# A nanobody against a Streptomyces HxlR-type protein

A tryptophan on a helix marked the site, with a second tryptophan one turn along and acidic residues beyond it. The target was an HTH hxlR-type domain-containing protein from Streptomyces, and the binder was a 115-residue nanobody.

Target sequence: MQRMADRPIAKVLDTLSRRWSIPVIYAVAEGRCRFNDLHRHLEGINHKVLIETVYRLQRDGYLDGPLTAPGGRGRTEAPPYALTGLGWQLWGLIEDIDKWSKEREQYLVRAPAEFDRLAR

Starting nanobody: EVQLVESGGGLVQTGDSLRLSCAASGSDISTQDVAWFRQAPGKQRELVARVTSRGRLRYADFAKVRFTISRDTAKQTVYLQMSSLRPEDTAVYYCAVAYGVPLYWGQGTQVTVSS

Predicted structure:
Amino acid sequence: MQRMADRPIAKVLDTLSRRWSIPVIYAVAEGRCRFNDLHRHLEGINHKVLIETVYRLQRDGYLDGPLTAPGGRGRTEAPPYALTGLGWQLWGLIEDIDKWSKEREQYLVRAPAEFDRLAR
Amino acid sequence: EVQLVESGGGLVQTGDSLRLSCAASGSDISTQDVAWFRQAPGKQRELVARVTSRGRLRYADFAKVRFTISRDTAKQTVYLQMSSLRPEDTAVYYCAVAYGVPLYWGQGTQVTVSS
């Protein structure tokens, strides 16, 4: 049996577990295609973390766009960020998980609370 | 090679209906996410409607009531049924398929809605 860390699911879960990956994917899917738009929209993300997040998503094949940090000097137009085909497919999976979890929110909250209460 | 050819665009009047078709070859759309996008002059390309391989539908807000995406996997064709067309719907409409890493795009079909 292949180790879990070596399987494709582990790579996908690594992407999804990073704090800002899902918010960036949603924002780009909704039409925010410029670094400064993303930064303003994603309240609380610092500039360096956003750079690292978009770079990682590009490296992983989910996002197209400029490879270097935008901004700084008098700017020529950089290509906009956009989801790749793989990014669109991942976004669809995220939407399924989001819907599943929202429909079951009360159970997801209640189960650990009850466990913690009984385990005392 | 994935190839997409849109058809069904044209000049119509406000309030008219129009059905766009997208013929796909080189991939099996039953296993892929398929979508319609549009791009008006001077604007960014925007999602109109998407259906995933699992059947999840997503519509842009402007499209939720007036447009319907569907597919016929036997014919390998994706459709966009548009109703109650408005001048702001004037755009080039593109079919897209997610297969592998890239999105694959058709050449587009022009829809022009006159008042």
């Amino acid at each position: 049996m292949q180790r879990m860390a070596d399987r494709p699911i582990a790579k996908v879960l690594d992407t999804l577990s990073r704090r800002w990956s899902i918010p960036v994917i949603y924002a780009v899917a909704e039409g925010r295609c410029r670094f400064n738009d993303l930064h303003r929209h994603l309240e609380g993300i610092n500039h360096k973390v956003l750079i690292e997040t978009v770079y990682r998503l590009q490296r992983d094949g989910y996002l197209d766009g400029p490879l270097t940090a935008p901004g700084g000097r008098g700017r020529t137009e950089a290509p906009p960020y956009a989801l790749t085909g793989l990014g669109w497919q991942l976004w669809g999976l995220i939407e399924d998980i989001d819907k599943w979890s929202k429909e079951r929110e009360q159970y997801l909250v209640r189960a650990p609370a009850e466990f913690d209460r009984l385990a005392r | 090679e994935v190839q997409l050819v849109e058809s069904g665009g044209g000049l119509v009047q406000t309030g008219d209906s129009l059905r766009l078709s997208c013929a796909a070859s080189g991939s099996d759309i039953s296993t892929q996410d398929v979508a319609w996008f549009r791009q008006a002059p001077g604007k960014q390309r925007e999602l109109v409607a998407r259906v995933t391989s699992r059947g999840r539908l997503r519509y842009a807000d402007f499209a939720k009531v007036r447009f319907t995406i569907s597919r016929d996997t036997a014919k390998q064709t994706v459709y966009l049924q548009m109703s109650s067309l408005r001048p702001e719907d004037t755009a080039v409409y593109y079919c897209a398929v997610a297969y592998g890493v890239p999105l694959y795009w058709g050449q587009g079909t022009q829809v022009t809605v006159s008042s």

All structures and outcomes here were predicted by computation, and none was checked by experiment. Residues were numbered sequentially along each chain, not by an antibody scheme. Each design was built on the best one so far, called the template, and compared with it.

At the start, binder F37, L47, R50 and L103 surrounded target W88. The CDR2 arginines paired with target E95 and D96, while the CDR3 backbone hydrogen-bonded to target G85 and L86.

## CDR3 at the start of the helix

The first mutation, G100->D, replaced a glycine whose backbone hydrogen-bonded to target L86 and Q89. The design ranked worse. The aspartate only grazed the target, and although contacts were both gained and lost elsewhere, the missing bonds were a plausible cause.

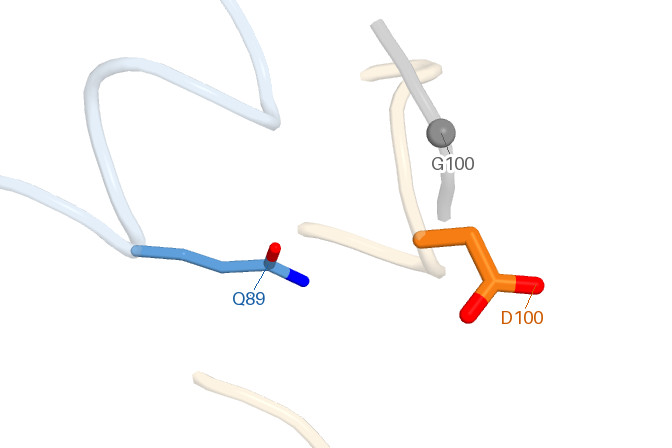
G100->D near target Q89, with the old residue in gray, the new one in orange and the target in blue. Dashes in these pictures mark polar contacts in a single prediction; the text counts only contacts that most of the models share.

G100->N put a neutral amide at the same hydrogen-bonding position. This design was expected to be a weaker binder. No reliable pose emerged, so contacts could not explain the result.

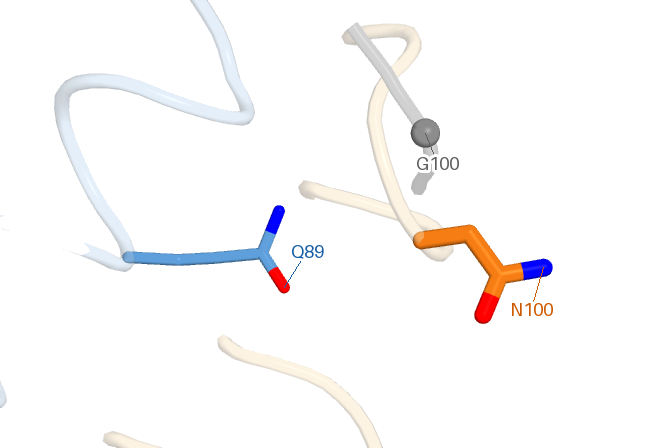
G100->N laid onto the template's pose, beside target Q89.

V101->E changed a valine whose backbone bonded to those of target G85 and L86. It was predicted to destabilize the complex. The placement was uncertain, but a charge may have been unwelcome beside the nonpolar target L86.

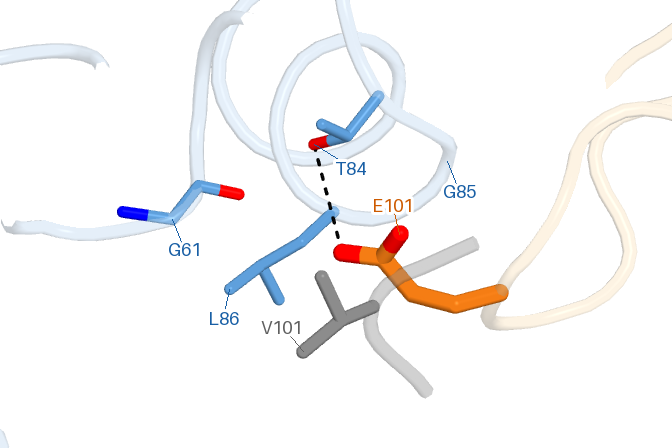
V101->E with target G61, T84, G85 and L86.

V101->L gave that backbone-bonded position a longer aliphatic side chain. The design ranked better and became the template. Leucine kept the backbone bonds and added packing against target G61 and L86, which probably outweighed the lost contact between binder D33 and target Q89.

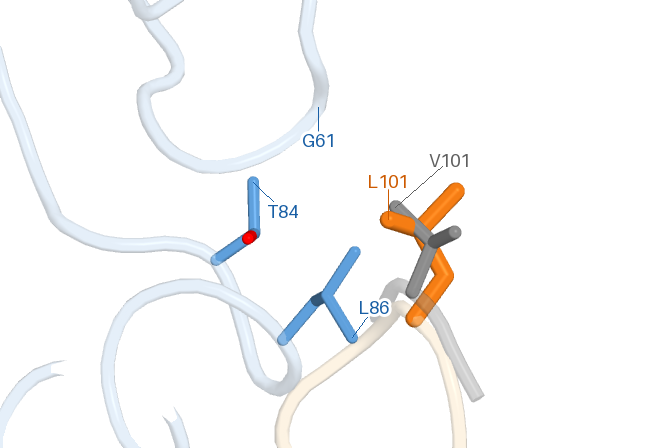
V101->L with target G61, T84 and L86.

## The CDRs along the helix face

R58->K altered an arginine that lay against target W91 and formed a salt bridge with target E95. The design ranked worse. Lysine kept the bridge but left the tryptophan, suggesting that charge alone was not enough in this setting.

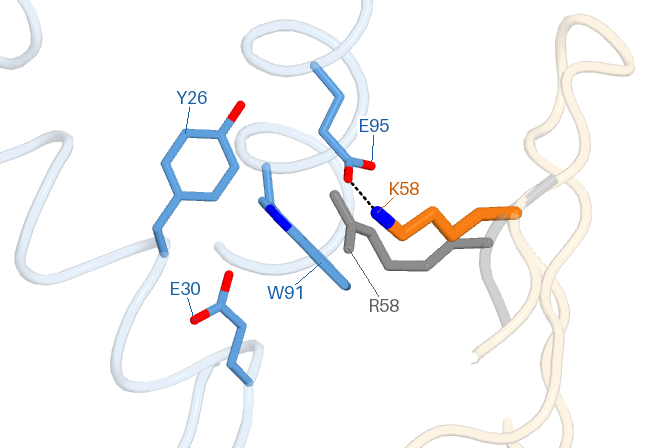
R58->K with target Y26, E30, W91 and E95.

In CDR3, A98->P replaced an alanine resting on target G85 and Q89. A much weaker binder was predicted, with no dependable pose. Proline restricts the backbone, and that may have been hard to accommodate in this particular template.

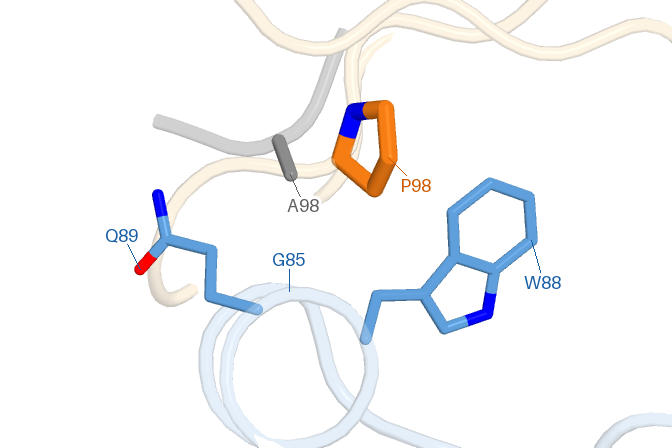
A98->P with target G85, W88 and Q89.

The next design was R50->Q + R58->L + L101->R. Both arginines had contacted target W91 and E95, binder R50 had also touched target W88, and the leucine had met target G61, G85 and L86. It ranked far worse and could not be placed with confidence. Removing salt bridges and charging a nonpolar contact were both possible causes, and they could not be separated.

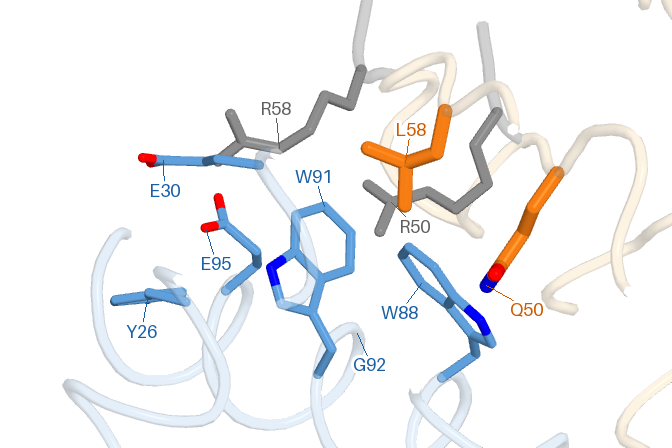
R50->Q + R58->L amid target residues including W88, W91 and E95.

D33->H + R54->Y + R58->F changed an aspartate that skimmed target W88 and Q89, an arginine paired with target D96, and the arginine on target W91 and E95. The combination was predicted to destabilize the complex greatly. The pose was unresolved and no single mutation could be blamed, though less positive charge may have suited the acidic patch poorly.

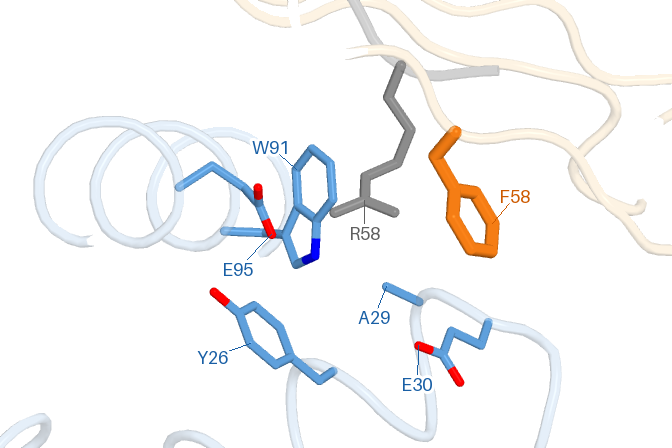
R58->F with target Y26, A29, E30, W91 and E95.

R50->N shortened the arginine that spanned target W88, W91 and E95. This design ranked far worse, again without a trustworthy pose. A small polar side chain probably supplied neither the tryptophan packing nor the salt bridge.

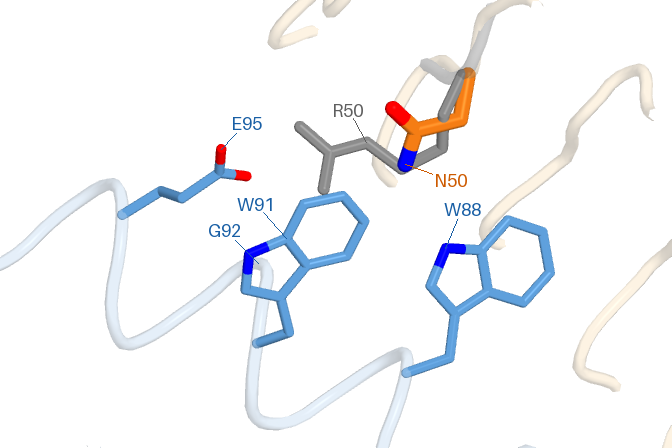
R50->N laid onto the template's pose, with target W88, W91, G92 and E95.

R58->N made the same substitution at the other arginine touching target W91 and E95. It was expected to be a weaker binder. Asparagine only brushed target E95, apparently too short to reach the ring and lacking the charge for a salt bridge.

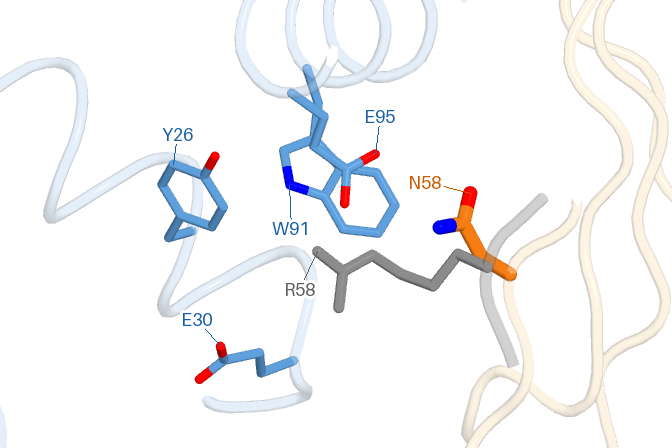
R58->N with target Y26, E30, W91 and E95.

## Around the tryptophans

A35->L enlarged a CDR1 alanine that touched target W88. The mutation was predicted to stabilize the complex and was carried forward. Leucine met the same ring, probably filling the space beside it more fully. Binder D33 regained target Q89 and binder R54 bonded to the backbone of target G92, while binder R50 lost contact with target W88.

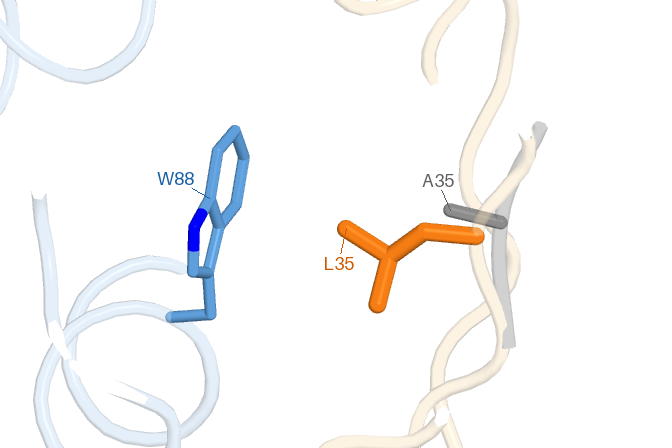
A35->L beside target W88.

R50->F replaced an arginine that now contacted target W91 and E95. The design ranked about the same, so the template stayed. Phenylalanine gave up the salt bridge but lay against both tryptophans, and among other shifts, binder R58 paired with target D96. Aromatic packing seemed able to offset the lost charge.

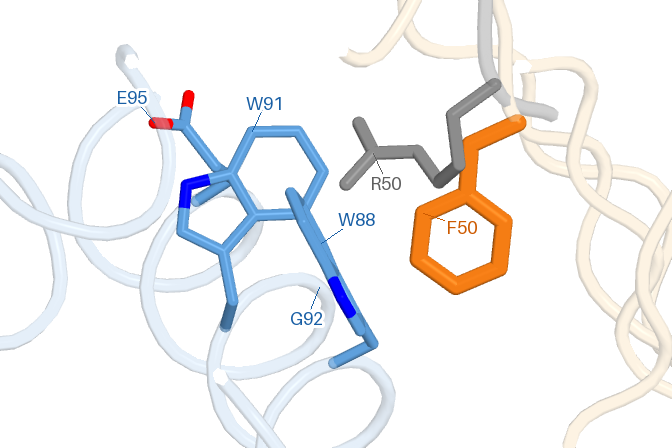
R50->F with target W88, W91, G92 and E95.

## The CDR3 tip

L101->F put a ring in place of the leucine that touched target G61 and L86 and bonded to the backbone of target G85 and L86. It ranked worse. The packing survived, but the hydrogen bond to target L86 did not, perhaps because the larger side chain displaced the loop.

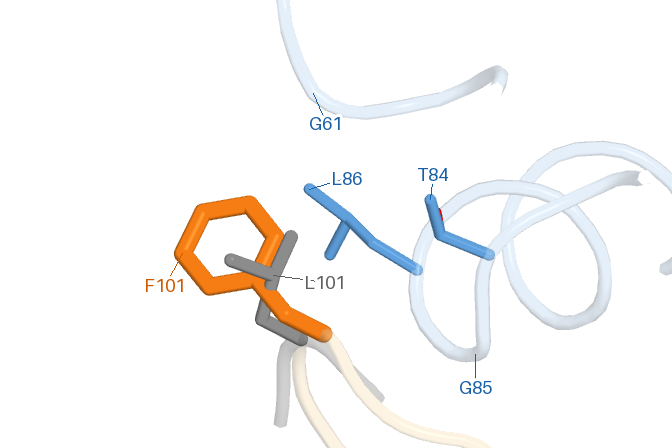
L101->F with target G61, T84, G85 and L86.

G100->D was then made on the template carrying L35 and L101, where the glycine still bonded to target L86 and Q89. Predicted stability was essentially unchanged, and the mutation was not kept. This time the bond to target L86 survived, although the one to target Q89 was lost. The added leucines may have steadied the interface enough to tolerate aspartate.

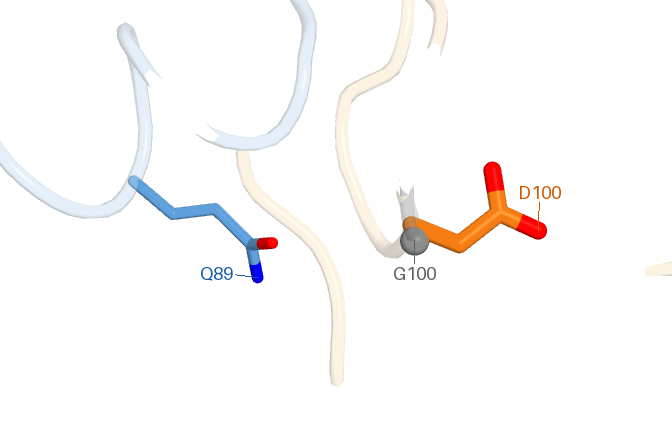
G100->D beside target Q89.

## The middle of the helix and its acidic patch

R50->F + R58->K + A98->P changed both arginines on target W91 and E95, along with the alanine on target G85 and Q89. The design was expected to be a stronger binder and became the template.

Binder F50 covered both tryptophans, and binder P98 kept the alanine's contacts. Binder K58 ran along target W91, G92 and E95, hydrogen-bonding to the backbone of that glycine and forming a salt bridge with target D96. Binder D33 also gained a hydrogen bond to target Q89. Singly, these mutations had ranked level, worse and far worse, respectively, although the last two were tried before A35->L. Phenylalanine may have opened a new path for the lysine, but the gain could not be assigned to any one mutation.

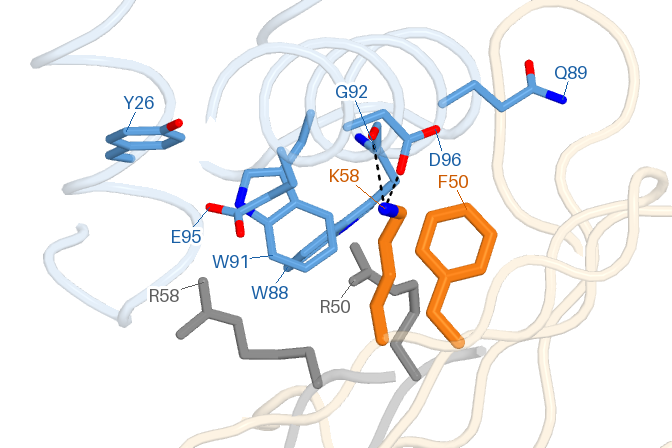
R58->K + R50->F amid target residues including W88, W91, G92, E95 and D96.

D33->E lengthened the aspartate that hydrogen-bonded to target Q89. The design ranked worse. Glutamate kept that bond and added packing, so its own contacts did not explain the drop. The lost bond between binder K58 and target G92 may have contributed.

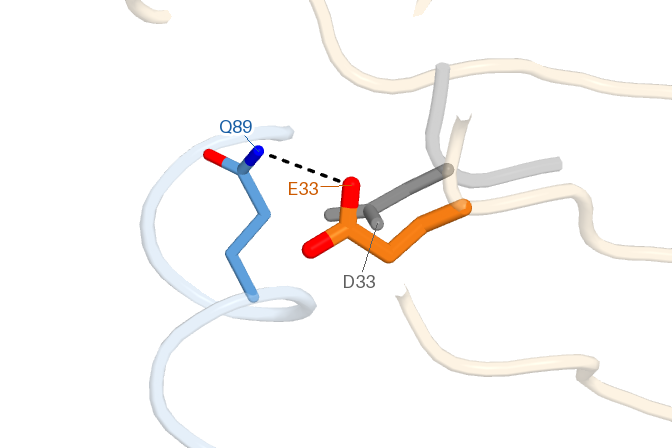
D33->E beside target Q89.

R56->Y + P98->I + P102->F replaced an arginine paired with target D96, a proline on target G85 and Q89, and a proline that hardly reached target G85. It was predicted to destabilize the complex. Tyrosine found no lasting contact, the other new residues touched what the prolines had, and binder L101 lost its backbone bond to target L86. Either missing interaction could have mattered.

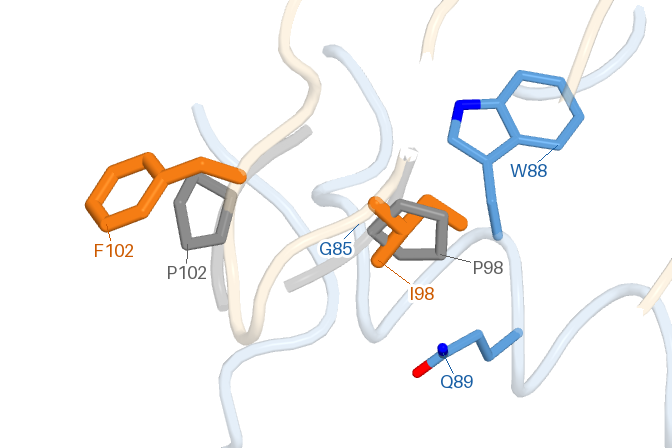
P98->I + P102->F with target G85, W88 and Q89.

## CDR1 against target W88

L35->P replaced the leucine resting on target W88. The design ranked far worse. Proline made no stable contact with the target, and binder D33, L47 and K58 lost interactions too. It probably left a gap beside the ring and may have distorted the nanobody's strand.

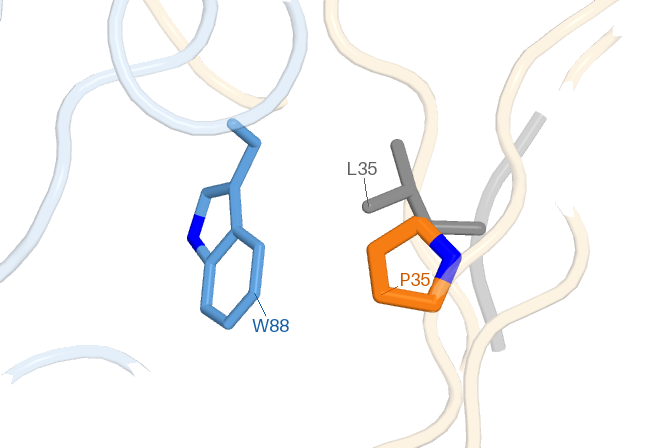
L35->P beside target W88.

L35->I exchanged the same leucine on target W88 for its isomer. A weaker binder was predicted. Isoleucine still touched the ring, but binder L47 left target W91 and binder K58 left target G92. Branching closer to the backbone may have shifted how the nanobody sat on the helix.

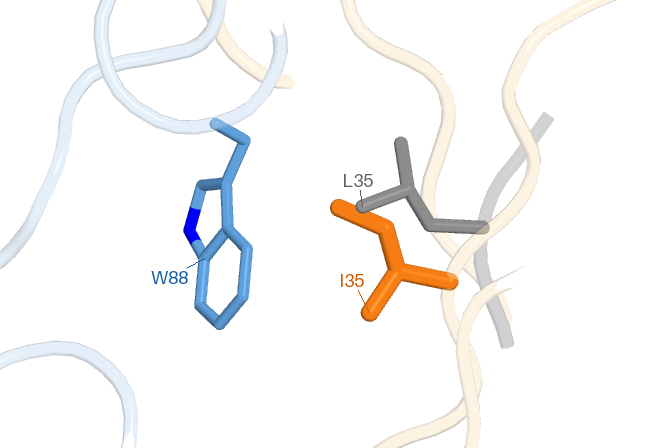
L35->I beside target W88.

## The whole interface

The best design carried A35->L + R50->F + R58->K + A98->P + V101->L. It ranked far better than the starting nanobody, and its interface was predicted with moderate confidence.

Final sequence: EVQLVESGGGLVQTGDSLRLSCAASGSDISTQDVLWFRQAPGKQRELVAFVTSRGRLKYADFAKVRFTISRDTAKQTVYLQMSSLRPEDTAVYYCAVPYGLPLYWGQGTQVTVSS

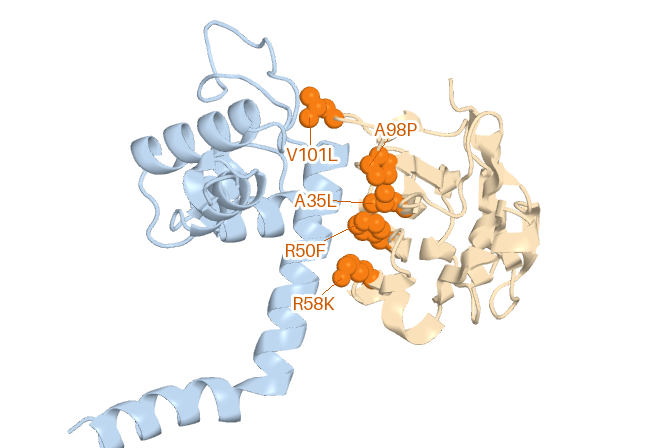
The final complex, with the target in pale blue, the binder in pale orange and the side chains that differ from the start as orange spheres.

The predictions favored a nonpolar surface over target W88 and W91, built from binder L35, F37, L47, F50 and L103. Leucine suited binder position 35 better than alanine, isoleucine or proline. Position 50 appeared to need a large side chain, either phenylalanine or arginine, rather than a small amide. At the start of the helix, leucine at binder position 101 added packing while preserving backbone bonds to target G85 and L86, whereas glutamate and phenylalanine fared worse.

Near target E95 and D96, the predictions favored long, positive side chains, as in binder R56 and K58, with binder D33 supplying a polar contact to target Q89. Lysine at 58 and proline at 98 were favored only together, alongside F50 and L35, so they were best treated as a set. The changes to avoid were stripping positive charge broadly from CDR2, shortening its side chains that faced the tryptophans, and disturbing the backbone bonds of binder L101.